The target was holo-[acyl-carrier-protein] synthase from Thermoprotei.

Target sequence: MGGRLILGVGVDIESVSRLRNIRASVRERMINRILTDKEKAYCLGRVDPYPCIVARFCVKEAFVKALGIKDSWSIPFRDVEVLGRPPTLSARGKAKEILDKLGAKKIHISLSHTSDYAVAMVIIEG

Starting nanobody, numbered sequentially along its chain: QVQLQESGGGLVQAGGSLRLSCTYSGQTSLIRDLGWFRQAPGKERETVATISARSGSIQYADAVKGRFTISRDNAKDTVYLEMNSLKPEDTAVYYCASRNPLGSDPDDINWGQGTQVTVSS

Backbone model:
Amino acid sequence: MGGRLILGVGVDIESVSRLRNIRASVRERMINRILTDKEKAYCLGRVDPYPCIVARFCVKEAFVKALGIKDSWSIPFRDVEVLGRPPTLSARGKAKEILDKLGAKKIHISLSHTSDYAVAMVIIEG
Amino acid sequence: QVQLQESGGGLVQAGGSLRLSCTYSGQTSLIRDLGWFRQAPGKERETVATISARSGSIQYADAVKGRFTISRDNAKDTVYLEMNSLKPEDTAVYYCASRNPLGSDPDDINWGQGTQVTVSS
């Protein structure tokens, strides 16, 4: 009948201190560009929000890497949303269009962080 | 806001090598990604190689994997493209580009003017 295919794999790691140590106005603009309103509400509700925020950034970077180089510079971060426990990825807008064209059926993510670093992996299955 | 200047293009025979350089200036601390793109006459601009300014993570187009190497020298604010085993199909204008961390769509890309690479058979 048909087999499952891995359409792409992406991984990203980032220092949390990069977000902590920039000017507050630059940080706020970056957060607003990276996170959806729901993600922002979730992360900012934590005592230390920055590992949460950087982990979501890592998932979104890993996701665009998994799509391959052709599409990676055309997808807004806010087209990808990471919510839930365990976290899952949903896509809208341009991200969803590209996934549909690829025939993607399932997206697996995993993320982890310390106070200092976040890492995420994304696998796109067709 | 970020200015990019390419150099190193030229004429080379098939099988040869070239090294492209791209010096960037301006608000360089905000650069998210850097990349090389190319456009052959009558074709769409295509991505060749990208490098994350934050993590150093690299991606290559399938057509250039194993032949081209992107690298970055932070001390010189320069990104390079080492092109080996060149083919006539690699003939194009090569562009350097940057993407800033505040933008997530195509309008937030800064482009250089381009440098011509011609590979003769």

All structures and outcomes here were computed rather than measured, so every effect on binding is a prediction.

The first mutant, P101E in the nanobody's CDR3 loop, ranked about the same as the starting design. Proline had only grazed target M30, whereas glutamate formed a salt bridge with R18 on a target helix. Binder P106 also gained contacts with target S74 and P76. The new charge pair may have done little more than repay the cost of drawing charged groups out of water. The starting design remained the current lead.

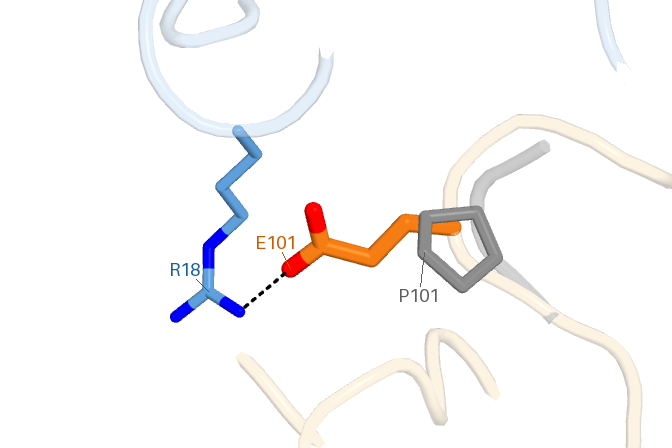
P101E near target R18, with the old binder laid onto the new pose, the old side chain in gray, the new one in orange and the target's residues in blue. Throughout, dashed lines are the polar contacts of just the one model drawn; only those that persist from model to model count as bonds in the text.

The CDR3 substitution R99H was predicted to bind more weakly and was dropped. Arginine had lain against W73 in a target loop while donating a hydrogen bond to the backbone of target S72. With histidine, the nanobody could not be placed reliably, so its new contacts were unknown. The shorter, mostly neutral side chain probably could not do both jobs.

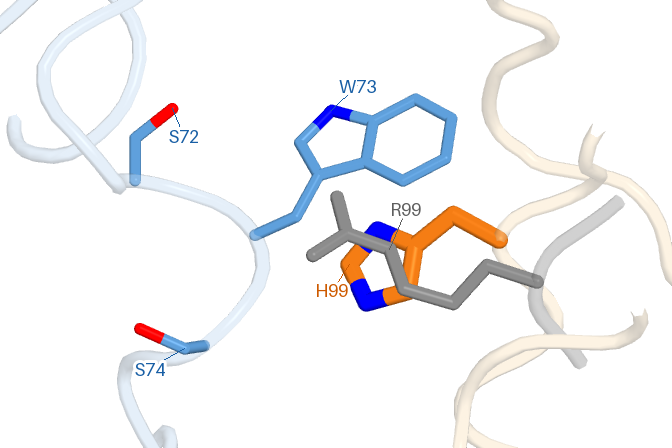
R99H beside target S72, W73 and S74.

Pairing D33N in CDR1 with S57R in CDR2 left the ranking essentially unchanged. Asparagine rested against target W73 as aspartate had, and neither residue at binder position 57 made a lasting contact. The pose shifted, however: binder R32 gained a salt bridge with target E14 and a contact with target F57, while binder R99 paired with target E61. These additions brought no net advantage, and neither substitution was kept.

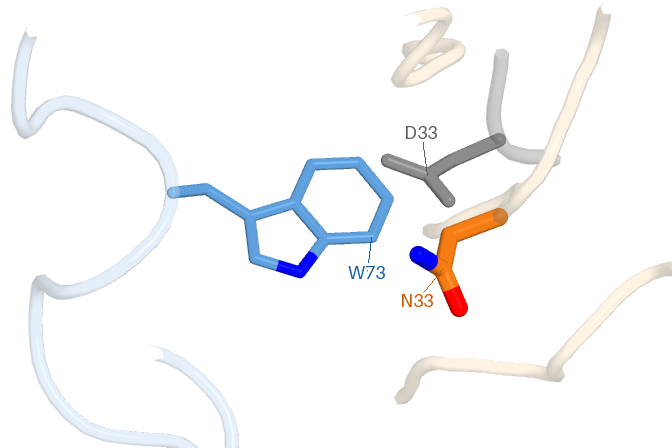
D33N next to target W73.

R99W, in CDR3, ranked worse than the current lead and was set aside. No dependable pose emerged to show what replaced arginine's contacts with target S72 and W73. Tryptophan offers a broad surface for stacking, but it is rigid and uncharged, so the result suggested that bulk alone could not stand in for arginine.

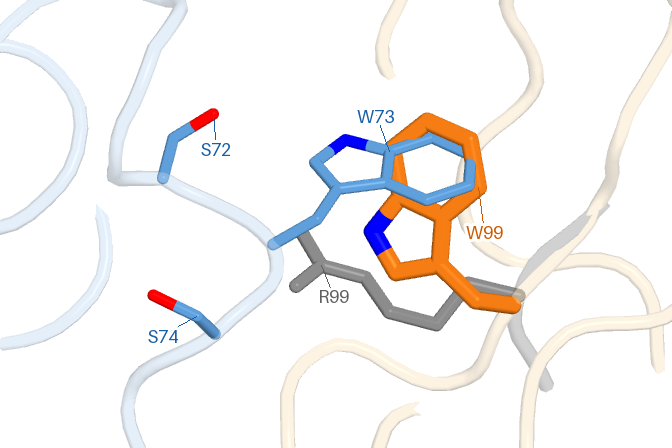
R99W laid onto the earlier design's pose, with target S72, W73 and S74.

Weaker binding was predicted for the CDR3 double mutant S98V and I109Y. In the current lead, S98 brushed target W73 and I109 sat firmly against it, but the mutant's placement was uncertain. Both substitutions added volume and may have crowded the tryptophan, although their effects could not be separated. Both were discarded.

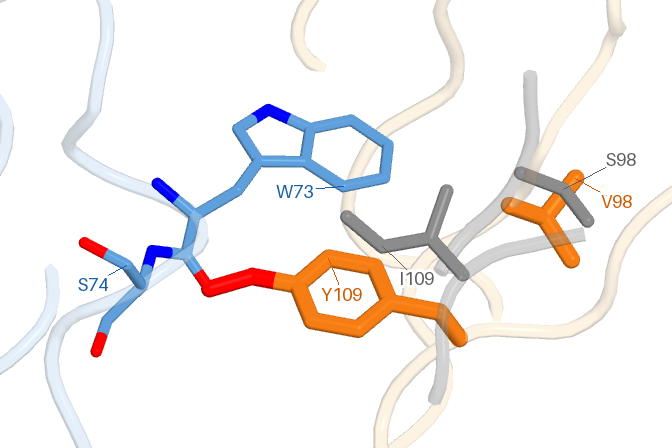
I109Y and S98V with target W73 and S74.

With G103Q in CDR3, the nanobody ranked level with the current lead. Glutamine, like glycine before it, made only glancing contact with target R33. Nearby, binder P101 settled against target M30, and binder P106 against target S74. The position apparently had room for a longer polar side chain but offered it no useful partner, and glycine was retained.

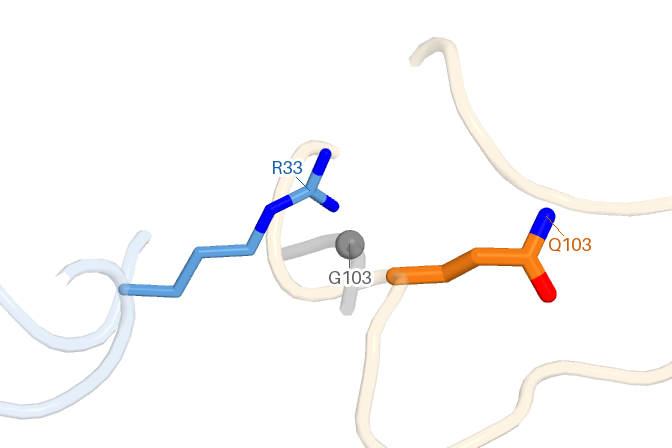
G103Q alongside target R33.

The mutant R99V was predicted to bind more weakly and was not carried forward. Where arginine had linked CDR3 to target S72 and W73, valine gave no well-defined complex. Its short, branched side chain cannot donate a hydrogen bond and would probably cover much less of the tryptophan ring.

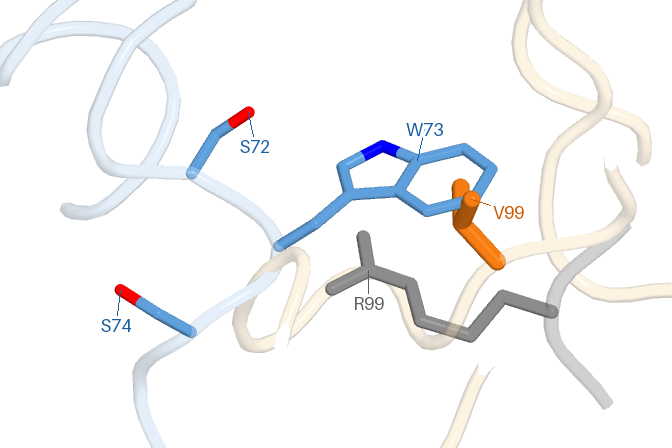
R99V superimposed on the earlier design's pose, near target S72, W73 and S74.

In CDR1, G35Y ranked worse, leaving the current lead in place. Glycine had been in marginal contact with target W73, and the tyrosine mutant could not be positioned with confidence. Because binder D33, F37 and T50 also bordered that tryptophan, the absence of a side chain at position 35 may have provided space that the target's ring needed.

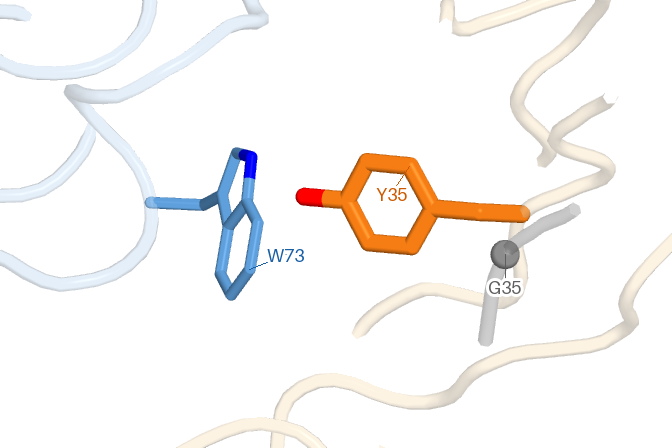
G35Y and target W73.

Together, the CDR3 substitutions L102N and P106L weakened predicted binding, and neither was adopted. L102 had leaned on target M30 and used its backbone to hydrogen-bond with target R33, while P106 had no consistent partner. The mutant's pose was unresolved. A polar amide may have suited the methionine poorly, or losing proline may have loosened the loop, but the pair did not distinguish these explanations.

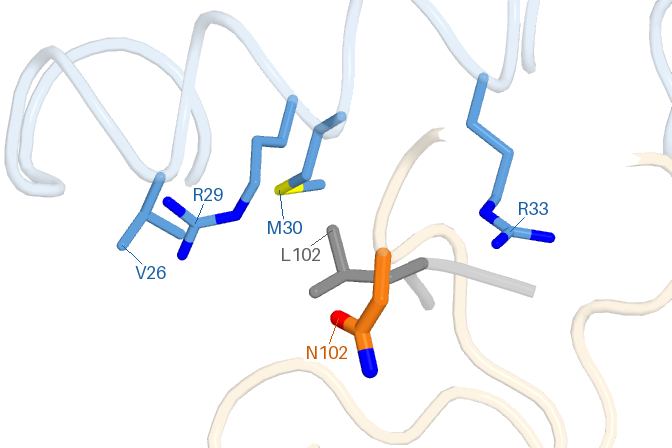
L102N among target V26, R29, M30 and R33.

The single CDR3 substitution I109T ranked worse and was rejected. Isoleucine had supplied a hydrocarbon surface for target W73, and no trustworthy arrangement was found with threonine. Both side chains branch close to the backbone, but threonine is smaller and carries a hydroxyl group, which suggested that nonpolar coverage of the ring mattered here.

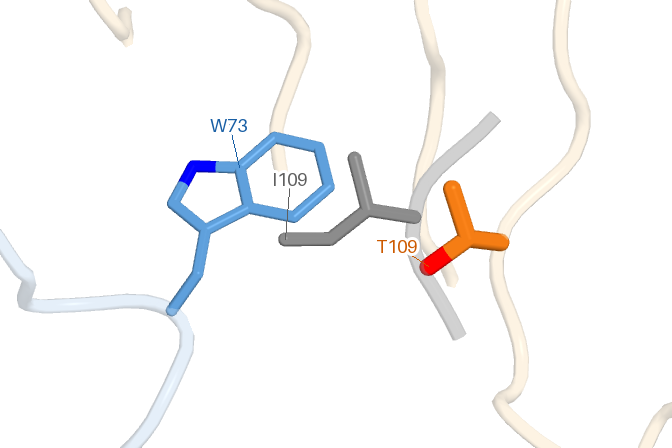
I109T beside target W73.

R99N, in CDR3, was predicted to bind more weakly, so arginine stayed. The model gave no reliable view of whether the contacts with target S72 and W73 survived. Asparagine can donate hydrogen bonds, but only at short reach. Taken with histidine, tryptophan and valine, it suggested that the site favored arginine's combination of length, positive charge and a flat end able to lie against an aromatic ring.

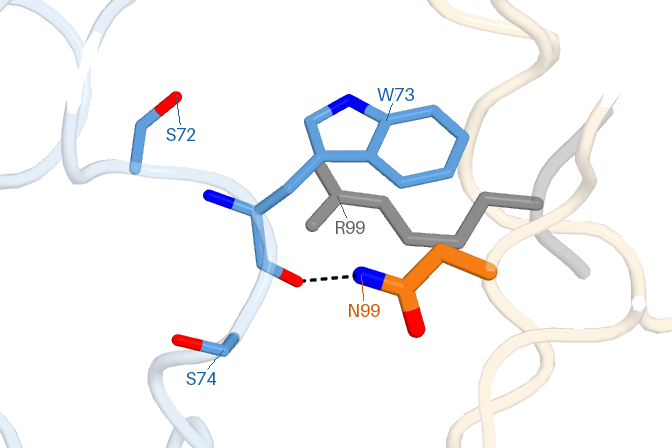
R99N with target residues S72, W73 and S74.

A mutant carrying D108W and I109L in CDR3 ranked worse and was abandoned. D108 had formed a salt bridge with R33 on a target helix, and I109 had contacted target W73; the mutant had no settled pose. Tryptophan necessarily removed the negative charge, while leucine preserved hydrophobicity but altered shape. Either change, or both, could have been responsible.

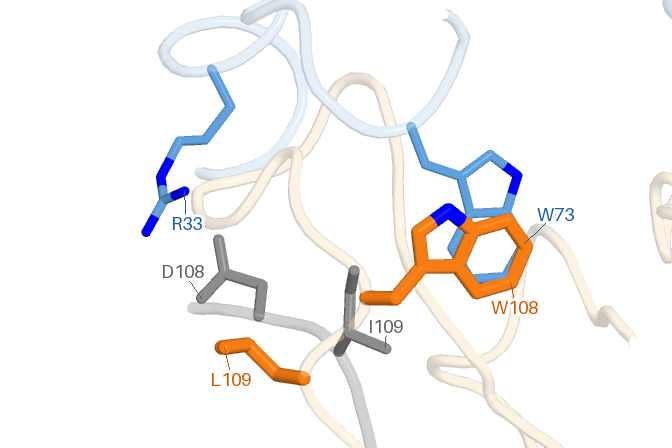
D108W and I109L laid onto the earlier design's pose, with target R33 and W73.

The CDR3 substitution L102F was predicted to bind more tightly. Leucine had contacted target M30 and made a backbone hydrogen bond to target R33. Phenylalanine no longer showed that bond, but it kept M30 and reached target E14, R18, L19, I34 and F57. Binder P106 also gained contact with target S74. The larger ring probably filled a mostly hydrophobic recess among the target's helices that leucine had only begun to occupy. This mutant became the current lead.

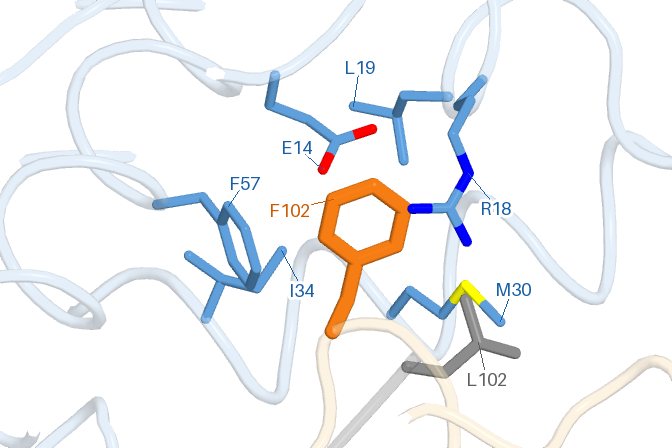
L102F with target E14, R18, L19, M30, I34 and F57, the old binder laid onto the new pose.

Adding L34F in CDR1 and S104A in CDR3 gave a mutant that ranked far better than the current lead. Binder position 34 only skimmed target W73, both before and after. In the current lead, S104 had touched target F77 and hydrogen-bonded to its backbone. Alanine instead nestled against target R33, I34 and F77, with a hydrogen bond joining its own backbone to that of F77. Meanwhile, binder R99 exchanged its hydrogen bond to target S72 for a salt bridge with target E61.

A small nonpolar side chain may have let CDR3 sit closer to this patch without burying a hydroxyl group. Although the visible changes centered on CDR3, F34 could have acted indirectly through the nanobody's fold, and neither substitution was tested alone. Both passed into the current lead.

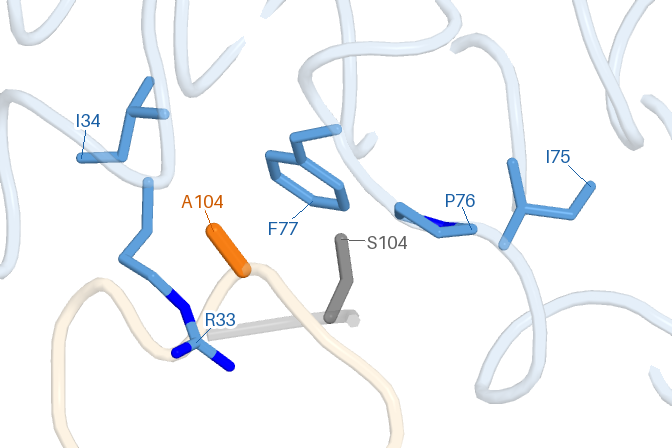
S104A amid target R33, I34, I75, P76 and F77.

Tighter binding was predicted for R54Q in CDR2, and the substitution was kept. Arginine had formed a salt bridge with target E14, but had also held its positive charge close to target R18. Neutral glutamine gave up the bridge and made only faint contact with R18. Relief from repulsion plausibly outweighed the lost attraction, a reminder to judge a salt bridge together with the charges around it.

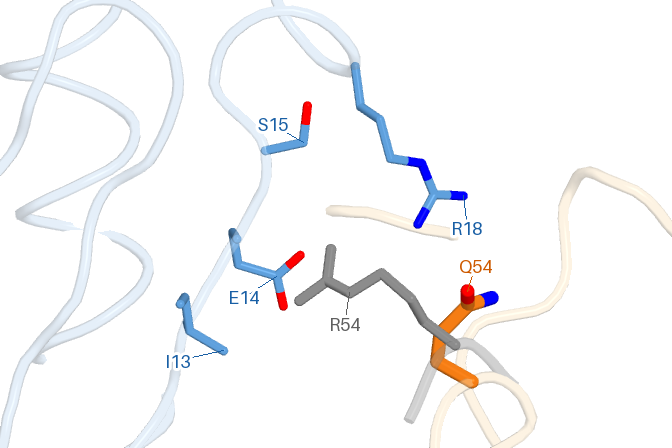
R54Q near target I13, E14, S15 and R18.

The best design overall combined L34F, R54Q, L102F and S104A. It ranked far better than the starting nanobody, and its interface was predicted with confidence.

Final sequence: QVQLQESGGGLVQAGGSLRLSCTYSGQTSLIRDFGWFRQAPGKERETVATISAQSGSIQYADAVKGRFTISRDNAKDTVYLEMNSLKPEDTAVYYCASRNPFGADPDDINWGQGTQVTVSS

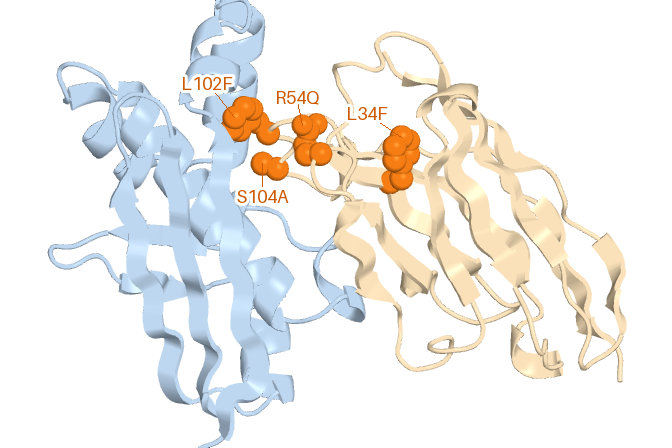
The whole final complex, with the target in pale blue, the binder in pale orange and the side chains that differ from the start as orange spheres.

For this target, the predictions favored a binder that surrounded the loop residue W73 without crowding it. Binder D33, F37, R99 and I109 lined that site, while binder T47, T50 and Q59 met target I69. Arginine at position 99, ultimately paired with target E61, outranked every replacement tried, and isoleucine was preferred to polar threonine at 109. Extra bulk was best avoided at G35, as was the combined enlargement of positions 98 and 109.

Along CDR3, the predictions favored an aromatic ring at 102, which in the final complex lay against target R18, L19, V54 and F57. They also favored a small nonpolar residue at 104 beside target I34 and F77, at least in company with binder F34. The best design retained P106 against target S74, I75 and P76, along with the acidic D105 and D108 opposite target R33. In CDR2, neutral glutamine at 54 was preferable to a positive charge near target R18. New salt bridges alone did not ensure a better ranking; the predicted gains accompanied closer nonpolar fit and the removal of a like-charge pairing.